# Minibinder substitutions against an SMI1/KNR4 family protein

The target is an SMI1/KNR4 family protein.

Target sequence: MDHSNLATTISQLLGRDPLPVDRAVALLESLAGRHGIDPRRVYWWAGIATADQTIQYDDSDEGLSCLAELLVEVNGEMCLVASDERALPWPIWTLQASELIPLLGELPFFEYFVVLDGGATLLFDTHHNALVVSRE

Starting binder: GELSESSKALLMSIIAQQIEDVLNGVPLDPDYTERDAERRREYEAVGGTPEERAEYFGKRYAPRPRPETPEEREERLASLIRLYDALAA

Backbone model:
Amino acid sequence: MDHSNLATTISQLLGRDPLPVDRAVALLESLAGRHGIDPRRVYWWAGIATADQTIQYDDSDEGLSCLAELLVEVNGEMCLVASDERALPWPIWTLQASELIPLLGELPFFEYFVVLDGGATLLFDTHHNALVVSRE
Amino acid sequence: GELSESSKALLMSIIAQQIEDVLNGVPLDPDYTERDAERRREYEAVGGTPEERAEYFGKRYAPRPRPETPEEREERLASLIRLYDALAA
């Protein structure tokens, strides 16, 4: 997947630009520290020793449904991190919880995670067809 | 925009580690499985339009990225070095 096209598309669909790079890097450093992740890893979810929850799914449509169920009680502002292994630094958008599922429904699968509860919870959607939840 | 010194240092540390991994032959995804390879072969075998491919695999399906070729590894290494040098300047 072409990273530059993905980030541009996400920005267009949300109607907003990603965070300034300095803010994005600072957020990522904080999240890695809080969740005990080495920020130098290509795949952060692989560095989580004990995930609070792991949900396997068979295809991307099921993955989206599983995500929607995890988010059913989630309201308010969150962050979306497009965690593509070739994009440094990873772009980050702020968005409302209600915007996430419609956004993802417009796109083919890509690696991402969302930042919930002010950073206390990270929810990864992985290319191993798994949703991985990390709570600090 | 301008990066703080701490943000610059973190990015350079991340890039340096990834450069080291390339030079040491560490693959991007050491867990690429035979099932992943099979799913990619199936995906590549289906020709036609995006709509036809969506019928077989689902609208949002994207196969897991295949392991890098040597050329792709060299390209990634060059990109990492360029970014590192830009931050160090």
């Amino acid at each position: 997947m072409d990273h530059s096209n993905l980030a541009t598309t996400i920005s267009q669909l949300l109607g907003r630009d990603p965070l300034p790079v300095d803010r994005a890097v600072a957020l990522l450093e904080s999240l890695a520290g809080r969740h005990g992740i080495d920020p130098r890893r290509v795949y952060w979810w692989a560095g989580i020793a004990t995930a609070d929850q792991t949900i396997q799914y068979d295809d991307s449509d099921e993955g989206l449904s599983c995500l929607a169920e995890l988010l059913v009680e989630v309201n308010g502002e969150m962050c979306l991190v497009a965690s593509d292994e070739r994009a440094l630094p990873w772009p980050i958008w702020t968005l409302q919880a209600s915007e996430l599922i419609p956004l993802l429904g417009e796109l083919p699968f890509f690696e991402y995670f969302v930042v919930l509860d002010g950073g206390a919870t990270l929810l990864f959607d992985t290319h191993h067809n798994a949703l991985v939840v990390s709570r600090e | 925009g301008e990066l703080s010194e701490s943000s610059k240092a973190l990015l350079m540390s991340i890039i340096a580690q990834q450069i080291e991994d390339v030079l040491n032959g560490v693959p991007l995804d050491p867990d690429y499985t035979e099932r992943d390879a099979e799913r990619r072969r199936e995906y590549e075998a289906v020709g036609g339009t995006p709509e036809e491919r969506a019928e077989y695999f689902g609208k949002r399906y994207a196969p897991r990225p295949r392991p890098e070729t040597p050329e792709e590894r060299e390209e990634r290494l060059a990109s990492l070095i360029r970014l590192y040098d830009a931050l160090a300047a």

All structures and binding changes described here are computational predictions, not experimental observations.

Mutant 1. The substitution is serine 7 to tryptophan, in the binder's first helix, where the serine hydrogen-bonds to target Asp22 and rests against Val25. Against the starting design, this mutant is predicted to underperform by a wide margin. It has no reliable modelled placement on the target, so there are no new contacts to inspect. A bulky, rigid indole probably fits poorly here and cannot reproduce the serine's hydrogen bond.

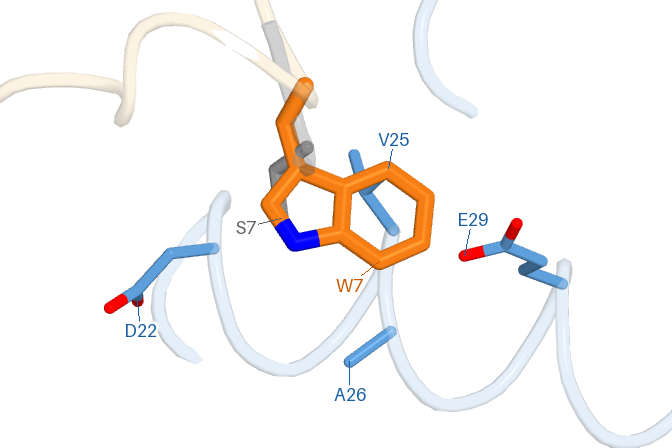
Serine 7 to tryptophan, with the old side chain in gray, the new one in orange, and target Asp22, Val25, Ala26 and Glu29 in blue. Here and below, any dashes link polar atoms that lie close in one sampled model; the text follows the consensus of the predictions, so the two can differ.

Mutant 2. Aspartate 29 to threonine changes a binder loop residue that hydrogen-bonds to target His127. I'd call it a heavy loser for predicted binding, and the starting design remains the current lead. Again, the binder cannot be placed with confidence. Threonine is polar but uncharged and branched near the backbone, so it may be a poor stand-in for a carboxylate facing a histidine.

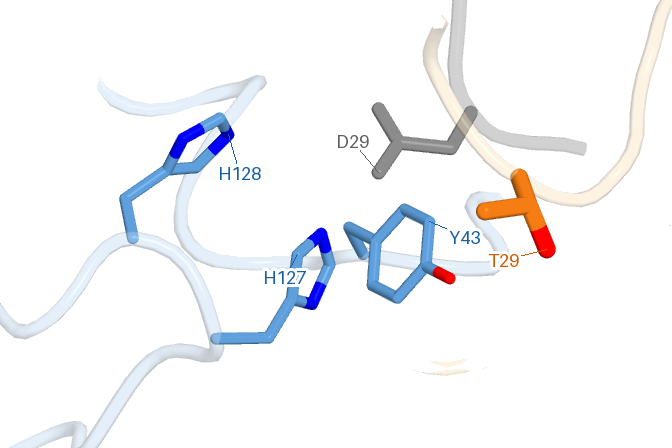
Aspartate 29 to threonine, with target Tyr43, His127 and His128.

Mutant 3. This one combines aspartate 29 to tyrosine with arginine 60 to isoleucine. Binder Asp29 bonds to target His127, while binder Arg60, in another loop, lies against target Leu64 and Leu104 and hydrogen-bonds to the backbone of Leu104 and Leu107. Its own backbone bonds to target Ser60 and Phe109. The mutant's predicted affinity drops sharply, and no trustworthy bound arrangement emerges. Both substitutions remove charged, hydrogen-bonding groups, so either or both could be responsible.

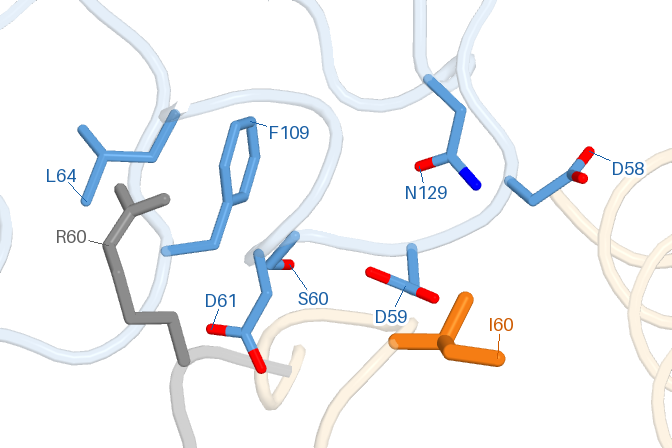
Arginine 60 to isoleucine, with the mutant laid onto the earlier design's pose near target Ser60, Leu64 and Phe109.

Mutant 4. Leucine 83 to glutamine sits in the binder's fourth helix, where the leucine touches target Leu88. Set against the current lead, it is predicted to outperform it, and it is carried forward. Gln83 hydrogen-bonds to the backbone of target Arg86 and Leu88 and contacts Ala87. Among other shifts, binder Leu11 now reaches target Leu88, and binder Lys59 gains a backbone bond to target Phe109. The likely explanation is that this target loop exposes backbone groups that an amide can pair with and a leucine cannot.

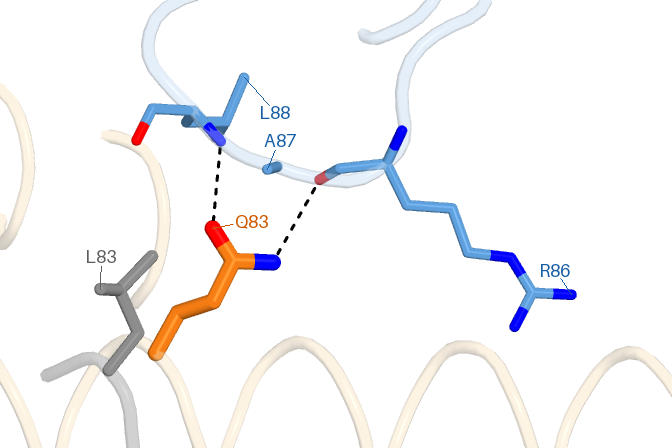
Leucine 83 to glutamine, with target Arg86, Ala87 and Leu88.

Mutant 5. Arginine 39 to tryptophan replaces a residue in the binder's second helix that, in the current lead, hydrogen-bonds to the backbone of target Tyr57. I'd call this neutral for predicted binding, and it is not kept. Trp39 only grazes target Asp58, while binder Asp29 gains packing against target His127 and some contacts of binder Lys59 and Arg60 are lost. The arginine's hydrogen bond seems to contribute little in this design.

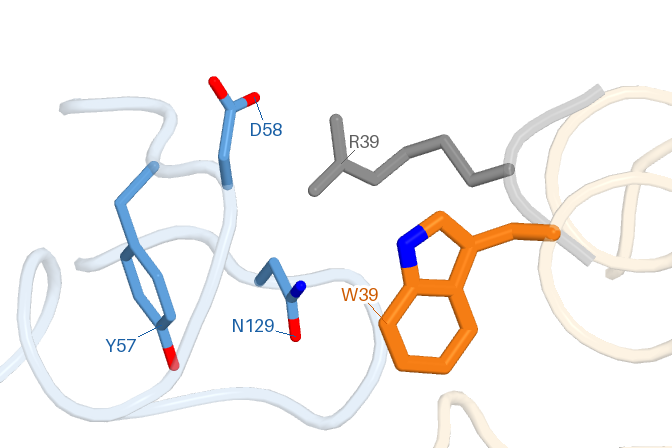
Arginine 39 to tryptophan, with target Tyr57, Asp58 and Asn129.

Mutant 6. Glutamate 2 to alanine trims a residue in the binder's N-terminal loop that only brushes target Asp22. Computed affinity is essentially maintained, and the lead keeps its glutamate. The alanine makes the same marginal contact. Removing a negative charge near an aspartate might sound useful, but this side chain is probably too peripheral to matter.

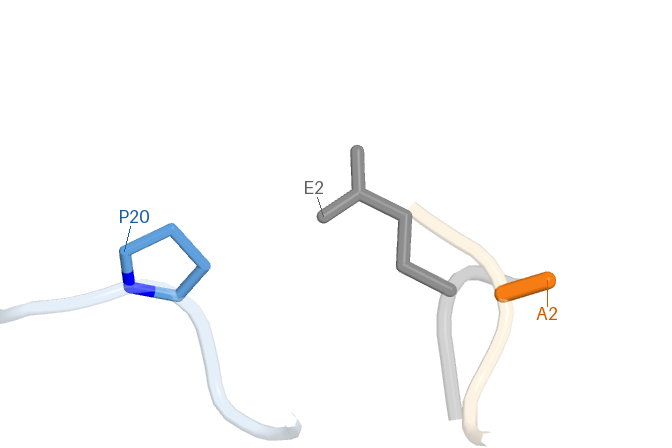
Glutamate 2 to alanine, with target Pro20.

Mutant 7. Leucine 11 to proline falls within the binder's first helix, where the leucine nestles against target Val25, Leu88 and Pro89. Its predicted standing is far below the current lead. Pro11 retains only the Val25 contact. Neighboring helix residues pick up some packing, but binder Ser4 loses its hydrogen bonds to target Asp22. Proline has a shorter reach and no backbone NH, so it probably both underfills this hydrophobic patch and distorts the helix.

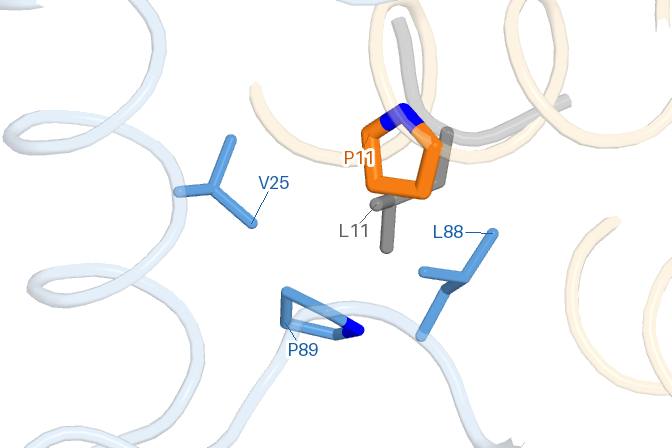
Leucine 11 to proline, with target Val25, Leu88 and Pro89.

Mutant 8. Here isoleucine 14 to proline comes with proline 65 to leucine. Binder Ile14, in the first helix, contacts target Pro39 and Arg40, and binder Pro65, in a loop, sits against target His127 and His128. I'd call the pair a big loser for modelled binding. Pro14 keeps target Arg40 and trades Pro39 for Leu88, while Leu65 keeps target His127 but loses His128. A proline inside a helix is an obvious suspect, although losing the loop's rigid ring could also hurt, and this mutant cannot separate the two.

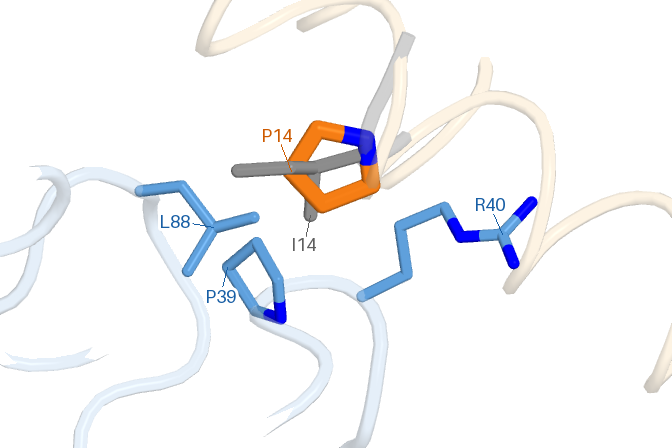
Isoleucine 14 to proline, with target Pro39, Arg40 and Leu88.

Mutant 9. Arginine 64 to proline alters a binder loop residue that, in the current lead, has only a glancing contact with target Asn129. Predicted affinity increases greatly, and this becomes the lead, with Gln83 retained. Pro64 itself makes no lasting contact with the target. Elsewhere, binder Ile14 reaches target Leu88, binder Asp29 meets target Tyr43, and binder Arg60 bonds to the backbone of target Pro108, although binder Ser4 gives up a bond to target Asp22. My inference is that proline, by restricting backbone rotation, holds this loop in a shape that suits the target.

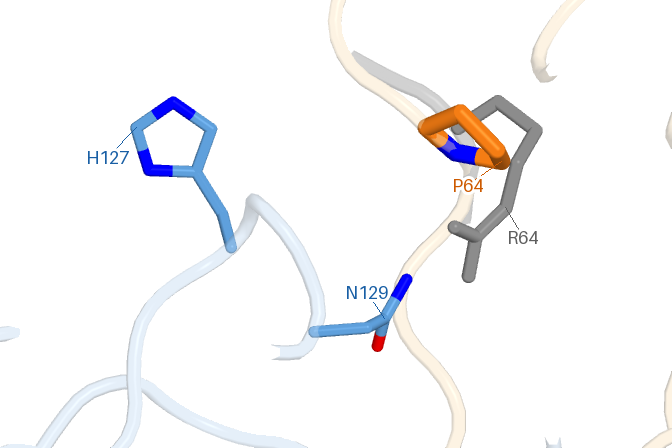
Arginine 64 to proline, with target His127 and Asn129.

Mutant 10. Isoleucine 15 to leucine is in the binder's first helix, at a position just within reach of target Leu88. It is predicted to roughly match the current lead, which stays in place. Leu15 settles more fully against that target leucine. The two side chains have the same size and similar hydrophobicity, so the closer contact presumably adds little.

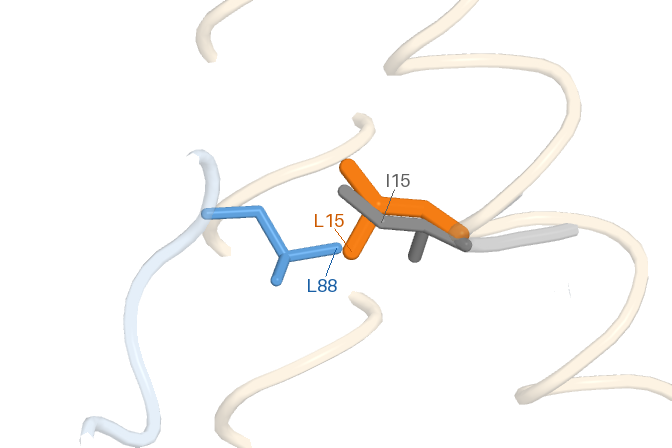
Isoleucine 15 to leucine, with target Leu88.

Mutant 11. Arginine 60 to isoleucine is now paired with proline 65 to leucine. In the lead, binder Arg60 lies along target Leu64, Leu104 and Pro108, bonds to Ser60 and the backbone of Leu107 and Pro108, and forms a salt bridge with Asp125. Binder Pro65 contacts target His127 and His128. For predicted binding, I'd call this a loser by a long way. Ile60 merely touches target Ser60 and Leu64, and Leu65 again loses target His128. Isoleucine has neither arginine's reach nor its charged tip, which plausibly explains much of the loss, but neither substitution is tested alone.

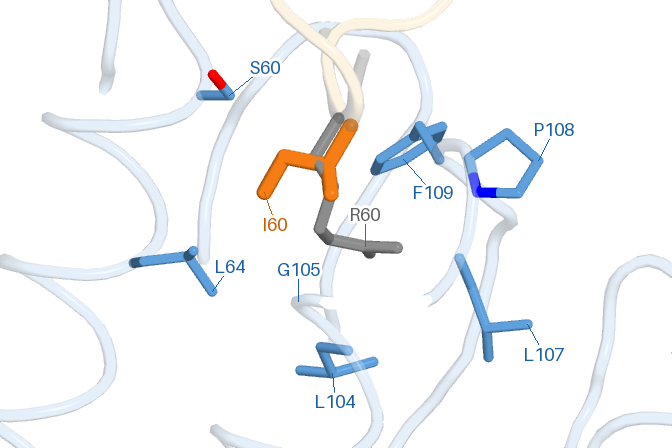
Arginine 60 to isoleucine, with target residues including Ser60, Leu64, Leu104, Leu107 and Pro108.

Mutant 12. Glycine 58 to glutamine adds a side chain just after the binder's third helix, where the glycine backbone hydrogen-bonds to target Ser60. Expected affinity decreases steeply. Gln58 has no stable contact with the target, and neighboring binder Phe57 also loses its backbone-to-backbone bond with target Ser60. A new salt bridge from binder Arg35 to target Asp58 does not compensate. Glycine can adopt backbone angles that other residues find costly, and this turn may depend on them.

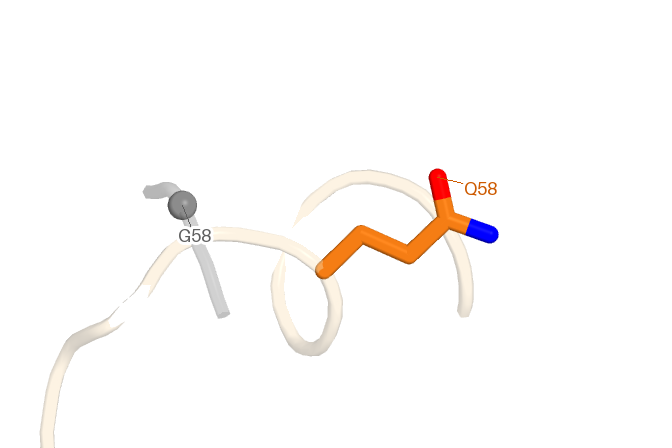
Glycine 58 to glutamine, with the old binder laid onto the new pose and no target residue close enough to be drawn.

Mutant 13. The substitutions are leucine 11 to phenylalanine and aspartate 31 to glutamine. Binder Leu11 covers target Val25, Leu88 and Pro89, while binder Asp31, in a loop, skims target Trp45, Ala46 and His128. The pair's predicted standing is about level with the current lead, so neither is adopted. Phe11 covers the same patch and Gln31 leans on target Trp45 and Ala46, but binder Ser4 and Ser7 lose hydrogen bonds to target Asp22. Gains and losses may cancel, and position 11 appears to accept a larger hydrophobic residue, at least in this pairing.

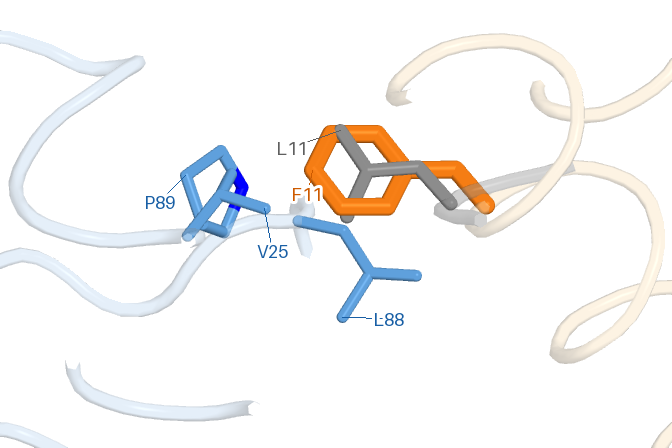
Leucine 11 to phenylalanine, with target Val25, Leu88 and Pro89.

Mutant 14. Tyrosine 32 to glutamine and proline 63 to tyrosine change binder loop residues that lightly touch target His128 and His127, respectively. I'd call the combination a loser for computed binding. Gln32 has no consistent target contact, and Tyr63 still only brushes target His127. Some hydrogen bonds appear elsewhere, but binder Tyr61 loses target Tyr57 and binder Ile14 loses target Leu88. The substituted residues' own contacts explain little, although removing a proline may loosen the loop.

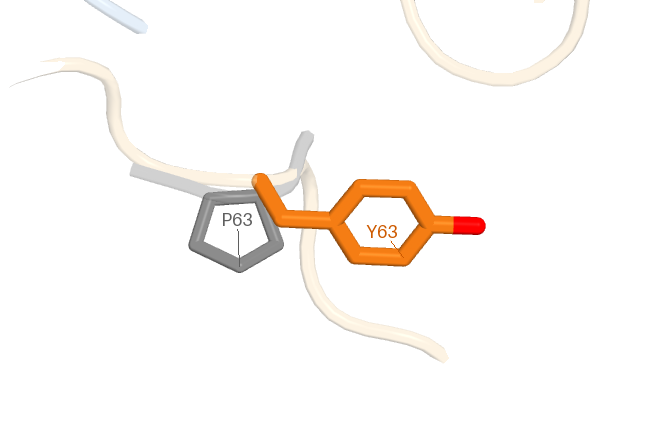
Proline 63 to tyrosine, with no target residue near enough to be shown.

Mutant 15. Serine 7 to glutamine is combined with tyrosine 32 to isoleucine. Binder Ser7 bonds to target Asp22 and touches Val25, while binder Tyr32 sits at the fringe of target His128. Predicted affinity increases, and both substitutions join the lead. Gln7 hydrogen-bonds to the backbone of target Asp22 and lies against Asp22 and Val25, whereas Ile32 remains marginal. The N-terminus also rearranges, with binder Gly1 replacing Ser4 as a backbone partner for target Asp22 and binder Leu3 reaching target Val25. A flexible amide may fit position 7 where tryptophan does not, but Ile32 could share the credit.

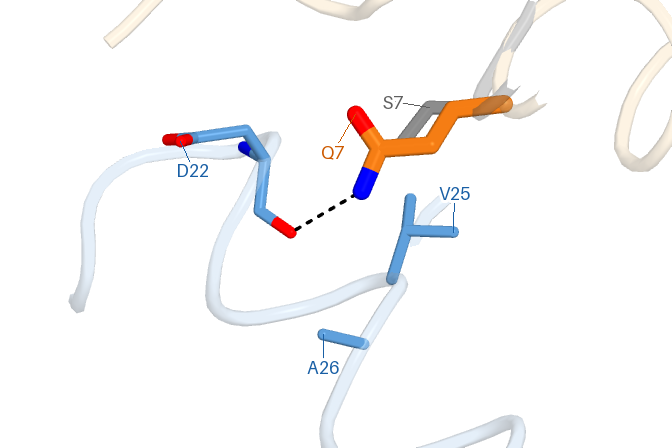
Serine 7 to glutamine, with target Asp22, Val25 and Ala26.

Mutant 16. Tyrosine 61 to alanine changes a binder loop residue that spans target Tyr57, Asp58, Asp59 and Asn129 and bonds through its backbone to target Ser60. It is predicted to underperform the current lead and is dropped. Ala61 scarcely reaches target Ser60, and binder Phe57 and Arg39 lose bonds to the backbone of target Ser60 and His128, respectively. A methyl group cannot cover the same surface as the ring, which probably also steadies the surrounding contacts.

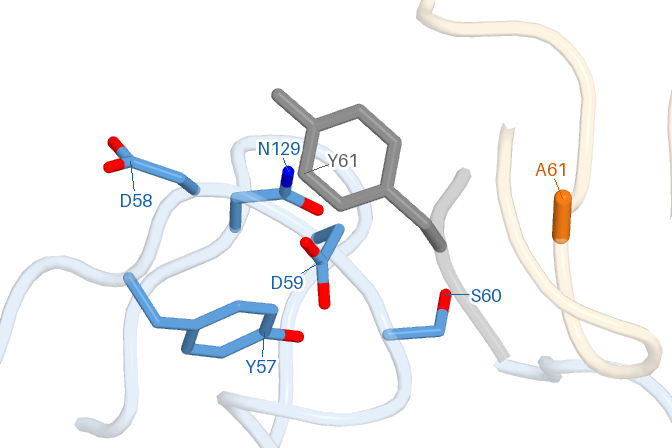
Tyrosine 61 to alanine, with target Tyr57, Asp58, Asp59, Ser60 and Asn129.

The best design overall is mutant 15, which carries serine 7 to glutamine, tyrosine 32 to isoleucine, arginine 64 to proline and leucine 83 to glutamine. It is predicted to bind far better than the starting design, and its interface is modelled with confidence.

Final binder: GELSESQKALLMSIIAQQIEDVLNGVPLDPDITERDAERRREYEAVGGTPEERAEYFGKRYAPPPRPETPEEREERLASLIRQYDALAA

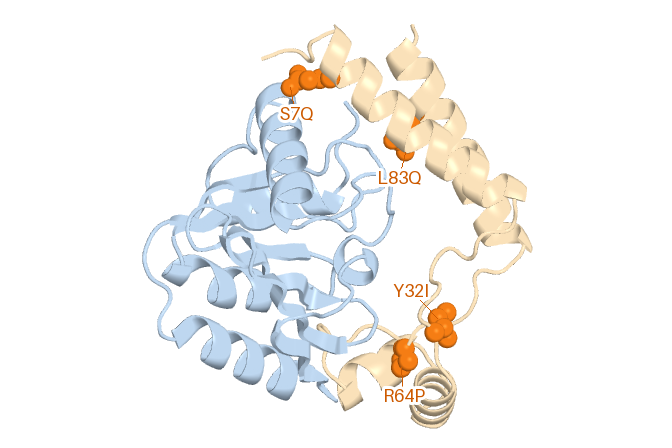
The whole final complex, with the target in pale blue, the binder in pale orange, and side chains that differ from the start as orange spheres.

So what does this target want? The predictions favor a well-shaped binder loop from positions 58 to 65. That means glycine at 58 beside target Ser60, a long, positively charged arginine at 60 to reach target Asp125 and the backbone around Leu107, and a broad aromatic side chain at 61. Proline is strongly favored at 64, apparently for shape alone. The prolines at 63 and 65 look worth keeping, though that evidence comes only from paired substitutions.

Along the binder's first helix, the predictions favor a hydrogen-bonding residue such as glutamine at 7, facing target Asp22, and helix-compatible hydrophobic residues at 11 and 14 to cover target Val25, Pro39 and Leu88. They also favor aspartate at binder position 29, against target His127 and His128, and glutamine at 83 to pair with the target backbone at Arg86 and Leu88. Binder positions 2, 15 and 39 tolerate the substitutions tried. The changes to avoid, on these predictions, are proline within the first helix, a bulky ring at 7, replacement of Asp29, Gly58 or Arg60, and truncation of Tyr61.